Shaping an antibody to the surface of a RelE/ParE family toxin

A surface that mixes charged side chains with greasy ones poses a chemical problem: a binder must cover the nonpolar parts without stranding a charge away from water. Here that surface belongs to a type II toxin-antitoxin system RelE/ParE family toxin from Isosphaeraceae, and the binder is an antibody Fv. Every structure and outcome below is computed, and none is measured.

Target sequence: MKYRVVVTARARADAVEAFRWMFERSPDAAARWYVGLEKAIAALAETPMRHPVAEEESEHLGIPLRQMLYGRRRGVHRILFSIEHDVVTLHFIRHGAQGPIEH

Starting antibody: VH: QVQLVQSGAEVKKPGASVKVSCKASGYTFTDHYIHWVRQAPGQGLEWMGWIDPEDGETNYTQMFQGRVTMTRDTSISTAYMEVSRLRSDDTAVYYCARDRDTENANPALDVWGKGTTVTVSS VL: QSALTQPPSASGSPGQSVTISCTGTSSDIGRYAYVSWYQQHPGKAPKLMIYEVSFRPSGVPDRFSGSKSGNTASLTVSGLQAEDEADYYCSSTGLNQNLVFGGGTKLTVL

Predicted starting complex, target first:
């Protein structure tokens, strides 16, 4: 089964913020990171349920969220998404060095 | 053909150091992290750490912090792992292994060396 | 105790299916997010059989499958063959990129 992948305005803004931070340090690394991010997001169309449930964030936000990890050499990011029917919706992209959501 | 070739077996006394080499071939050496994993006789696998061959950045498990040094020489596509102040319970087979992808946050070791037996005895 | 718990042994007859479990003891999303499985024959290096919970590397037969439910990952070997007799290790990683292995399961083919 193939899912339709949707990126929210918030997740889009998160990606832009992360990209800008990396671009200031290395434009080439930021470009490679962004291309890889788009590929990782597109891959969520296939078997998105293999990614673990983000229990704490799900309870905090009242939405059943899952987490995909992306990136290593440029820092790990947590891509938080939900699945409803045949749609995958990206809600947040957070830097992985952060602890639990503070809100 | 992707392979990792490790240096030969070592016999050491307590307090000595050992340096194991791991020569990569068949792929771009700097594109993939190298992990080191050991296995004591009759025991399971124990992860020691990784090195990023591109810039030499390392990450060691806490148990080995201060006793392990991982390095590489990109001109000969070779990674090294050195354990200092050896003890008898460091007797193990030491493996190097390649991480399949540098852009995934999810390490998976897709190519392994054959292992280097290190025996520590008095 | 290991952070990933495997049964010490499993067994099955040729042609049957055997499932090996790998259970985390924490709800830490980074620690048990993705699971890999390794096969090790005596005197040999481990071989990657499954990565990212359910994906097979090229050259691994499709009778090896992985799945995950809650804090438990499973490796299922269907159509069991004599050469499947080996030790099997699960592994996982956290956000700090540390890897951890399960204690291993000795699979015996009867």
């Amino acid at each position: 089964m193939k899912y339709r992948v949707v990126v929210t305005a918030r997740a889009r803004a998160d990606a832009v913020e992360a990209f800008r931070w990396m671009f200031e340090r290395s434009p080439d690394a930021a470009a490679r990171w962004y291309v890889g991010l788009e590929k990782a997001i597109a891959a969520l169309a296939e078997t998105p349920m293999r990614h673990p449930v983000a229990e704490e964030e799900s309870e905090h936000l009242g939405i059943p969220l899952r987490q995909m990890l992306y990136g290593r050499r440029r820092g790990v990011h947590r891509i938080l998404f939900s699945i409803e029917h045949d749609v995958v919706t990206l809600h947040f992209i957070r830097h992985g060095a952060q602890g639990p959501i503070e809100h | 053909q992707v392979q990792l070739v490790q240096s030969g077996a070592e016999v050491k006394k307590p307090g000595a150091s050992v340096k194991v080499s791991c020569k990569a071939s068949g792929y771009t050496f700097t594109d993939h992290y190298i992990h080191w994993v050991r296995q004591a006789p009759g025991q399971g696998l124990e992860w020691m750490g990784w090195i990023d061959p591109e810039d030499g950045e390392t990450n060691y498990t806490q148990m080995f912090q201060g006793r392990v040094t991982m390095t590489r020489d990109t001109s000969i596509s070779t990674a090294y792992m050195e354990v200092s102040r050896l003890r008898s319970d460091d007797t193990a087979v030491y493996y190097c292994a390649r991480d399949r992808d540098t852009e995934n946050a999810n390490p998976a070791l897709d190519v392994w060396g054959k292992g280097t037996t290190v025996t520590v005895s008095s | 105790q290991s952070a990933l718990t495997q049964p010490p042994s499993a067994s099955g007859s040729p042609g049957q299916s055997v499932t090996i479990s790998c259970t985390g003891t924490s709800s830490d999303i980074g620690r048990y997010a993705y699971v890999s499985w390794y096969q090790q024959h005596p005197g040999k290096a481990p071989k990657l059989m499954i990565y990212e919970v359910s994906f097979r590397p090229s050259g691994v037969p499709d009778r090896f499958s992985g799945s995950k439910s809650g804090n438990t990952a499973s490796l299922t070997v269907s159509g069991l063959q004599a050469e499947d007799e080996a030790d099997y290790y699960c592994s996982s990683t956290g956000l700090n990129q540390n890897l951890v292995f399960g204690g291993g399961t000795k699979l015996t083919v009867l």

Residues are numbered sequentially along each chain, not by an antibody scheme. Each step changes the parent, the best design so far, and is compared with it.

What does light-chain I29F do, where the CDR-L1 isoleucine only grazes target V53, A54, E55 and Q67? Predicted affinity stays about level, and the parent is kept. The phenylalanine finds no lasting contact, so its extra surface probably goes unused.

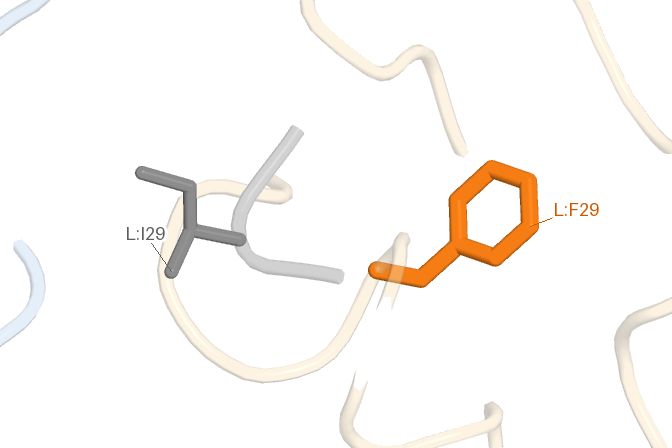
Light-chain I29F, with no target residue near enough to draw; in close-ups the old side chain is gray, the new one orange and the target blue. Throughout, dashed lines are the polar contacts of just the one model drawn; a bond that most other predictions lack is treated as absent in the text.

How does heavy-chain H32Y fare, replacing a CDR-H1 histidine that brushes target R73? It is expected to make little difference, so the parent stays. Tyrosine brushes R73 just as lightly, suggesting that neither ring contributes much.

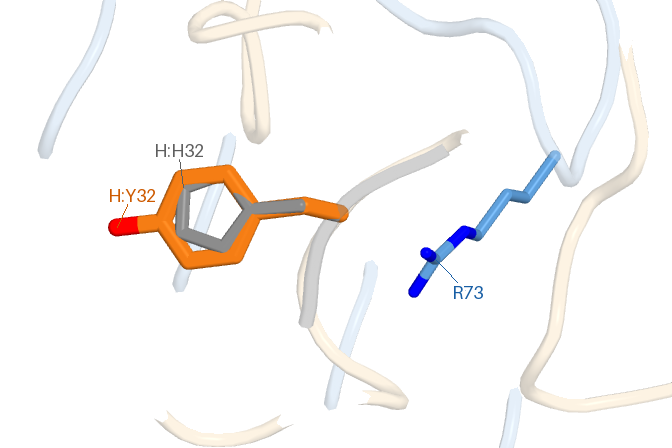
Heavy-chain H32Y beside target R73.

What about heavy-chain N106D + light-chain A33G, where the CDR-H3 asparagine skims target L69 and the CDR-L1 alanine rests on target P52? Predicted binding hardly moves, and neither change is kept. The aspartate has no regular partner and the glycine loosens from P52, while light-chain Y32 settles on L69, perhaps compensating.

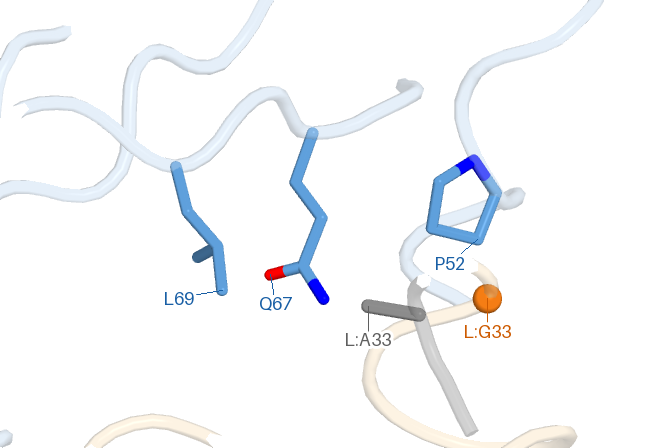
Light-chain A33G near target P52, Q67 and L69.

Does heavy-chain D31S + T102D matter, when D31 lightly touches target R73 and T102 grazes target R72 and R73? Predicted affinity is essentially unchanged, and the parent remains. Both new residues stay peripheral, and the new aspartate forms no salt bridge. An acid merely near an arginine seems to earn little.

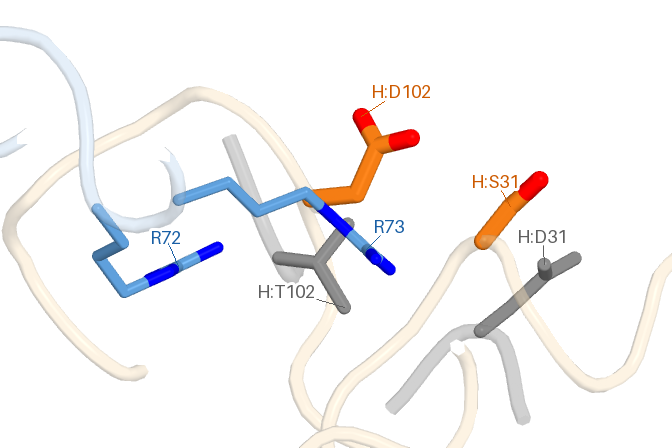
Heavy-chain D31S + T102D beside target R72 and R73.

What follows from light-chain F55L, in CDR-L2, where the ring lies against target R50? The change is expected to help, and this design becomes the parent. Leucine lies against R50 too. Its smaller, branched shape may fit the arginine better, though the contacts do not explain the gain.

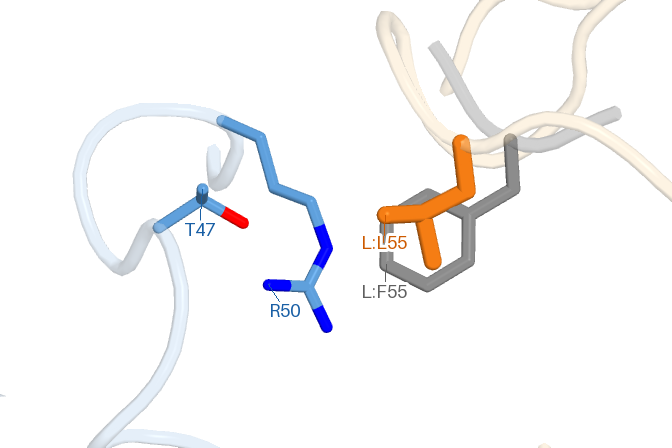
Light-chain F55L near target T47 and R50.

What happens with light-chain Y34G + L55K? The CDR-L1 tyrosine covers target H51, P52 and L69 and hydrogen-bonds to H51 and the L69 backbone, while the leucine touches target R50. Predicted affinity falls sharply, and the pair is dropped. No reliable pose emerges. Losing the ring and bringing a positive charge toward R50 are both plausible causes, which this step cannot separate.

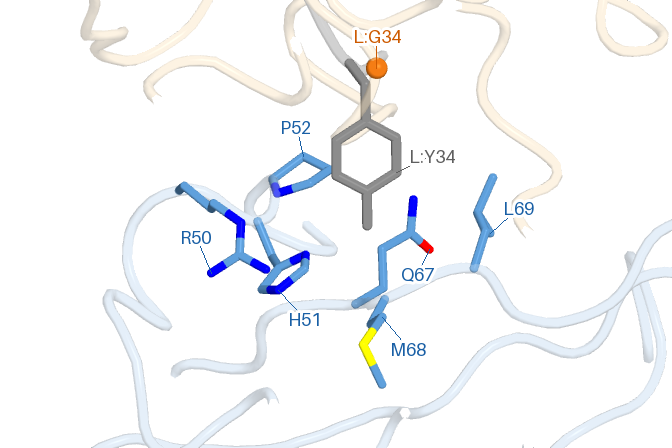
Light-chain Y34G, laid onto the earlier pose, with target H51, P52 and L69.

How does CDR-H3 take heavy-chain A105I + P107I, where the alanine sits against target L69, Y70 and V76 and the proline just reaches target R72? Predicted affinity rises, and both changes pass into the parent. I105 contacts L69, I107 leans on R72, and heavy-chain T102 and E103 gain hydrogen bonds to the backbone of target R73 and R72, respectively. Added nonpolar bulk and a reseated loop may both contribute.

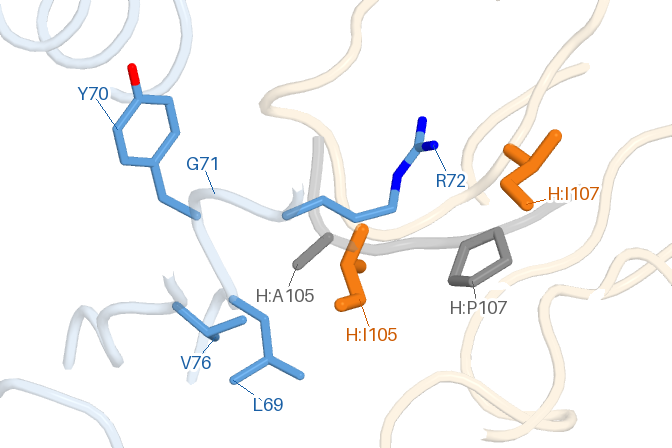
Heavy-chain A105I + P107I with target L69, Y70, G71, R72 and V76.

What comes of heavy-chain Y33D + light-chain A33G, when the tyrosine lies on target R73 and the alanine now has no consistent contact? The predicted result is about even, leaving the parent in place. The pose shifts: D33 forms a salt bridge with R73 and the glycine skims target P52, but heavy-chain E54 loses its own bridge to R73. One charge pair may simply replace another.

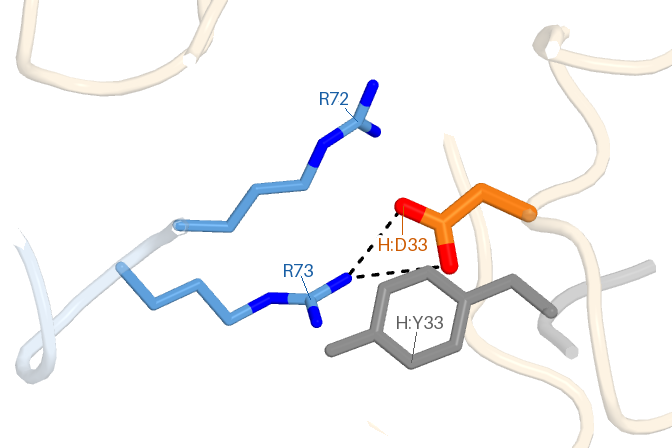
Heavy-chain Y33D beside target R72 and R73.

What is the effect of heavy-chain E54D + N106G, where the CDR-H2 glutamate pairs with target R73 and the asparagine grazes target R72? The combination is expected to hurt and is set aside. The shorter acid leaves R73 and only brushes target R32, the glycine makes no lasting contact, and heavy-chain T102 loses its backbone bond to R73. Shorter reach or a floppier CDR-H3 could be responsible.

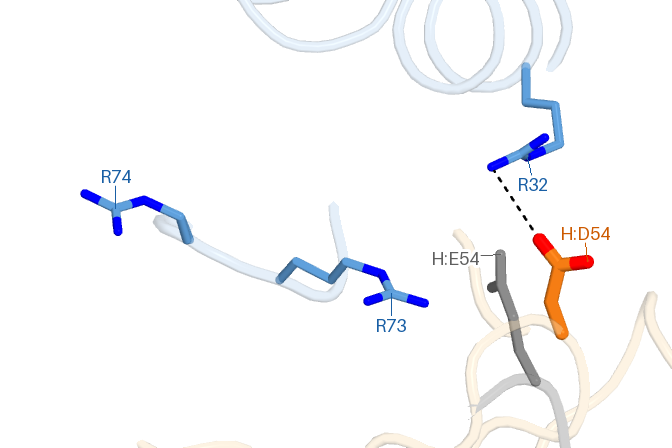
Heavy-chain E54D with target R32, R73 and R74.

Where does heavy-chain N106S + light-chain L55K lead, starting from an asparagine that brushes target R72 and a leucine against target R50? Predicted affinity drops steeply, so the parent stands. Serine has no stable contact, while lysine puts its positive charge close to R50. Repulsion would fit both designs containing L55K, although each carries a second change.

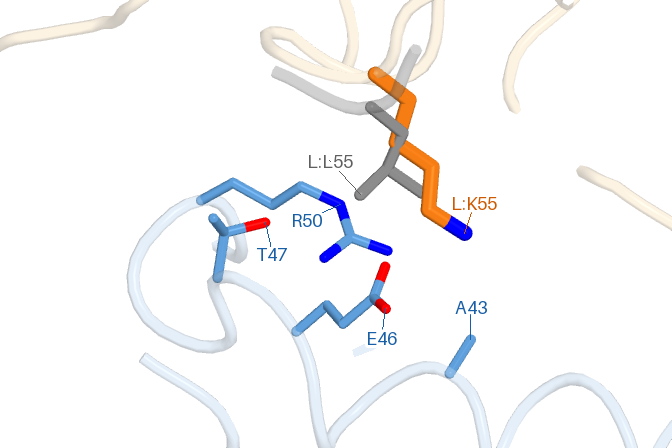
Light-chain L55K near target E46, T47 and R50.

What does heavy-chain Y33D + N104T bring, where the tyrosine rests on target R73 and the CDR-H3 asparagine makes a backbone hydrogen bond with target R72? Predicted affinity rises greatly, and this becomes the parent. In a shifted pose, D33 pairs with R73 and T104 meets target M68. Heavy-chain W50 and D52 close against R73, E54 releases it, and E103 reaches target K39. Since Y33D gave no net gain in its earlier pairing, the threonine's nonpolar contact may matter, alone or together with the aspartate.

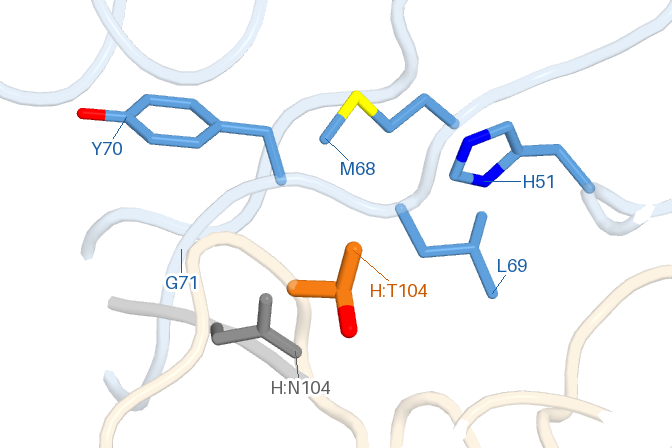
Heavy-chain N104T with target M68, L69, Y70 and G71.

What happens under heavy-chain D52G, at a CDR-H2 aspartate that lies against target R73 and forms a salt bridge with it? This single change is expected to hurt badly and is not kept. Glycine scarcely reaches R73. Heavy-chain D55 takes up a bridge instead, but CDR-H3 loses its contacts with target K39, A40 and M68. The aspartate's exact placement probably supports the whole pose.

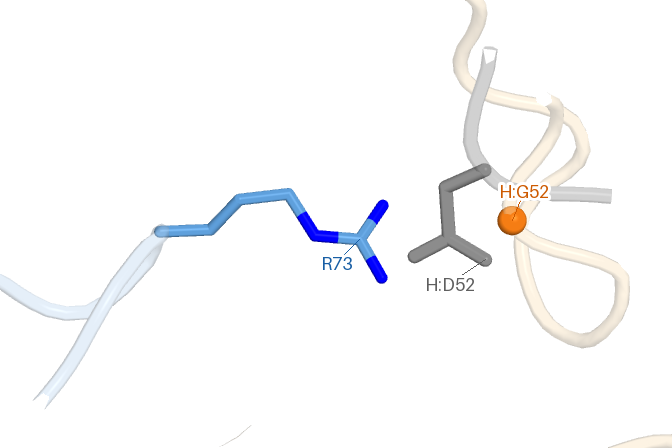
Heavy-chain D52G beside target R73.

How does heavy-chain E103T + I105F turn out? The glutamate touches target K39 and A40, the isoleucine touches target L69 and V76, and both bond to the target backbone. Predicted binding is much weaker, and the parent is retained. T103 moves onto target Y70, leaving K39 and A40. F105 keeps the nonpolar contacts but loses a backbone bond to target G71. Lost reach, lost charge or an awkward ring could each contribute.

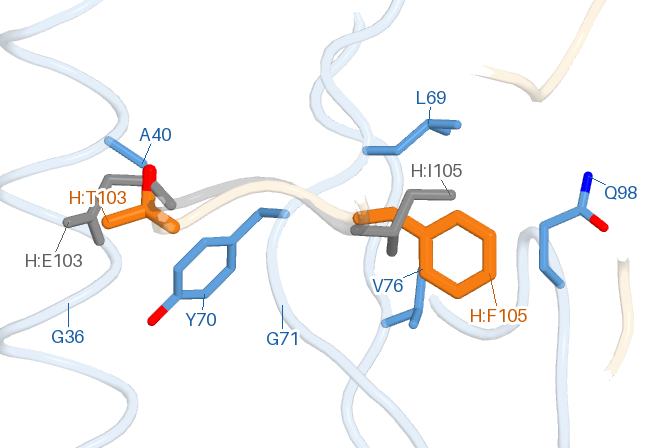
Heavy-chain E103T + I105F with target A40, L69, Y70, G71 and V76.

What about light-chain Y34R alone, replacing the tyrosine that spans target H51, P52 and L69 and makes two hydrogen bonds there? Predicted affinity falls a long way, and the tyrosine stays. Arginine finds no steady partner, the pose shifts, and CDR-H3 leaves target K39, A40 and M68. This patch appears to need the ring and hydroxyl, which neither arginine nor the earlier glycine supplies.

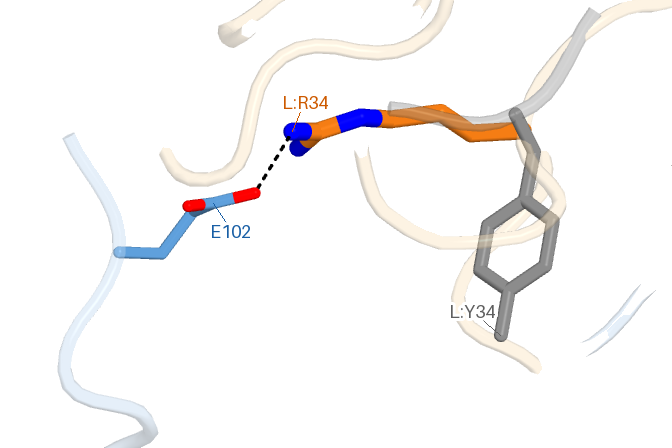
Light-chain Y34R, with target E102 drawn.

What results from heavy-chain D33L + light-chain G30Y, where the aspartate pairs with target R73 and the CDR-L1 glycine skims target P52? A large loss of affinity is predicted, so neither is adopted. Leucine touches R73 without balancing its charge, and tyrosine lands on target L69. The pose moves, again pulling CDR-H3 off target K39, A40 and M68. The missing bridge or the added bulk might displace it.

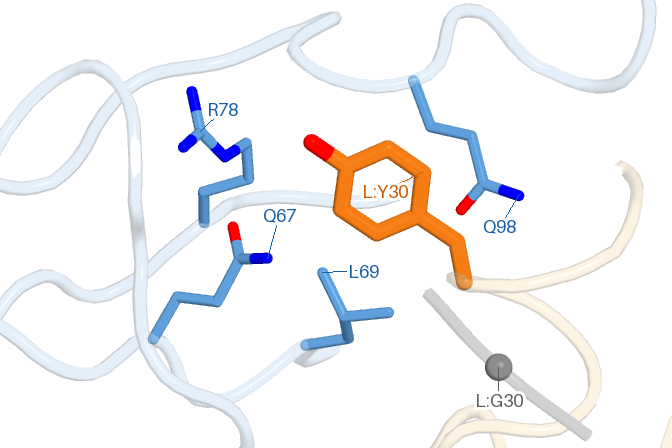
Light-chain G30Y near target Q67, L69 and R78.

How does heavy-chain D99Q + light-chain A33L fare, when the CDR-H3 aspartate forms a salt bridge with target R72 and the alanine grazes target P52 and L69? The pair is expected to hurt severely, and the parent holds. Neither new side chain keeps a target contact. Heavy-chain D52 now bridges to R72, yet the contacts with target K39, A40 and M68 disappear. Removing R72's charge partner is a likely cause, though the leucine may share responsibility.

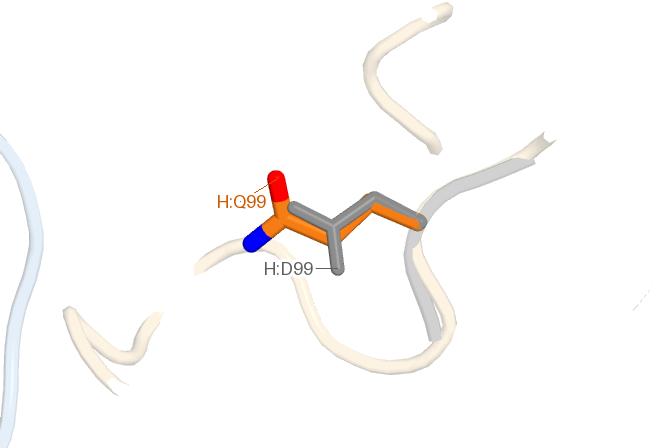
Heavy-chain D99Q, with no target residue near enough to draw.

What does heavy-chain T102W + light-chain E52Q do, where the threonine brushes target R72 and the CDR-L2 glutamate pairs with target R50? Predicted affinity falls markedly, and the changes are discarded. Tryptophan lies against R72, while glutamine still hydrogen-bonds to R50 but cannot offset its charge. The lost salt bridge may outweigh the added packing, or the large ring may disturb the loop.

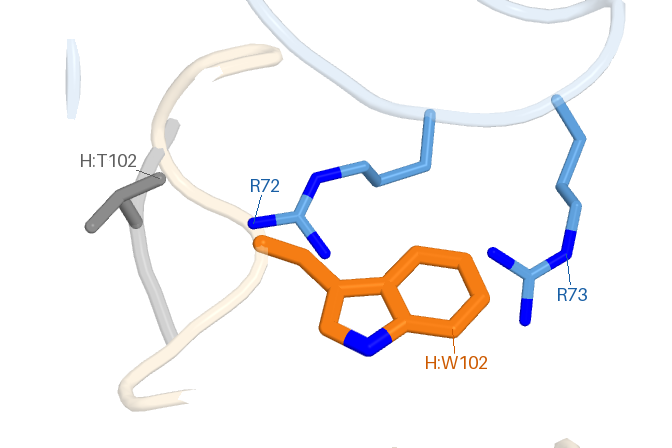
Heavy-chain T102W beside target R72 and R73.

The best design overall carries light-chain F55L and heavy-chain Y33D + N104T + A105I + P107I. It has a confidently modelled interface and is predicted to bind far better than the start.

Final antibody: VH: QVQLVQSGAEVKKPGASVKVSCKASGYTFTDHDIHWVRQAPGQGLEWMGWIDPEDGETNYTQMFQGRVTMTRDTSISTAYMEVSRLRSDDTAVYYCARDRDTETINIALDVWGKGTTVTVSS VL: QSALTQPPSASGSPGQSVTISCTGTSSDIGRYAYVSWYQQHPGKAPKLMIYEVSLRPSGVPDRFSGSKSGNTASLTVSGLQAEDEADYYCSSTGLNQNLVFGGGTKLTVL

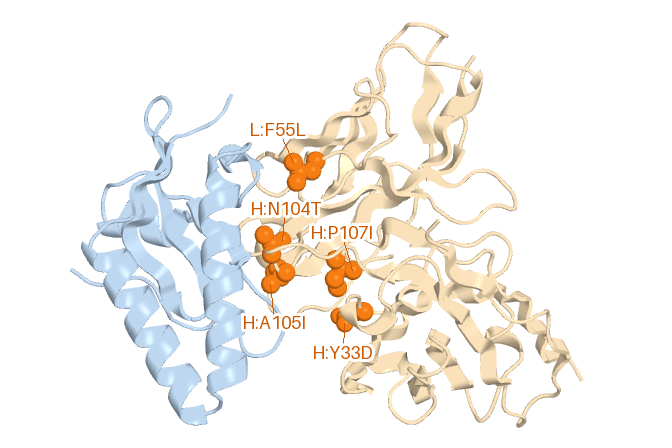
The final complex, with the target pale blue, the binder pale orange and the side chains that differ from the start as orange spheres.

Against this target, the predictions favor well-placed acids facing its arginines: heavy-chain D33 and D52 at R73, heavy-chain D99 at R72, and light-chain E52 at R50. Of these, only D52 is tested alone. Light-chain R31 supplies the opposite pairing, with target E56 and E57.

Between the charges, they favor light-chain Y34 across target H51, P52 and L69, and leucine at light-chain 55 against target R50. In CDR-H3 they favor heavy-chain E103 reaching target K39 and A40, with compact, branched T104 and I105 on target M68, L69 and V76, backed by backbone hydrogen bonds to target L69 and G71.

They argue against removing those acids, replacing light-chain Y34, or placing a positive charge beside target R50. Extra bulk or charge at the rim offers little predicted benefit, and a new contact is a poor trade if it comes with CDR-H3 slipping off target K39, A40 and M68.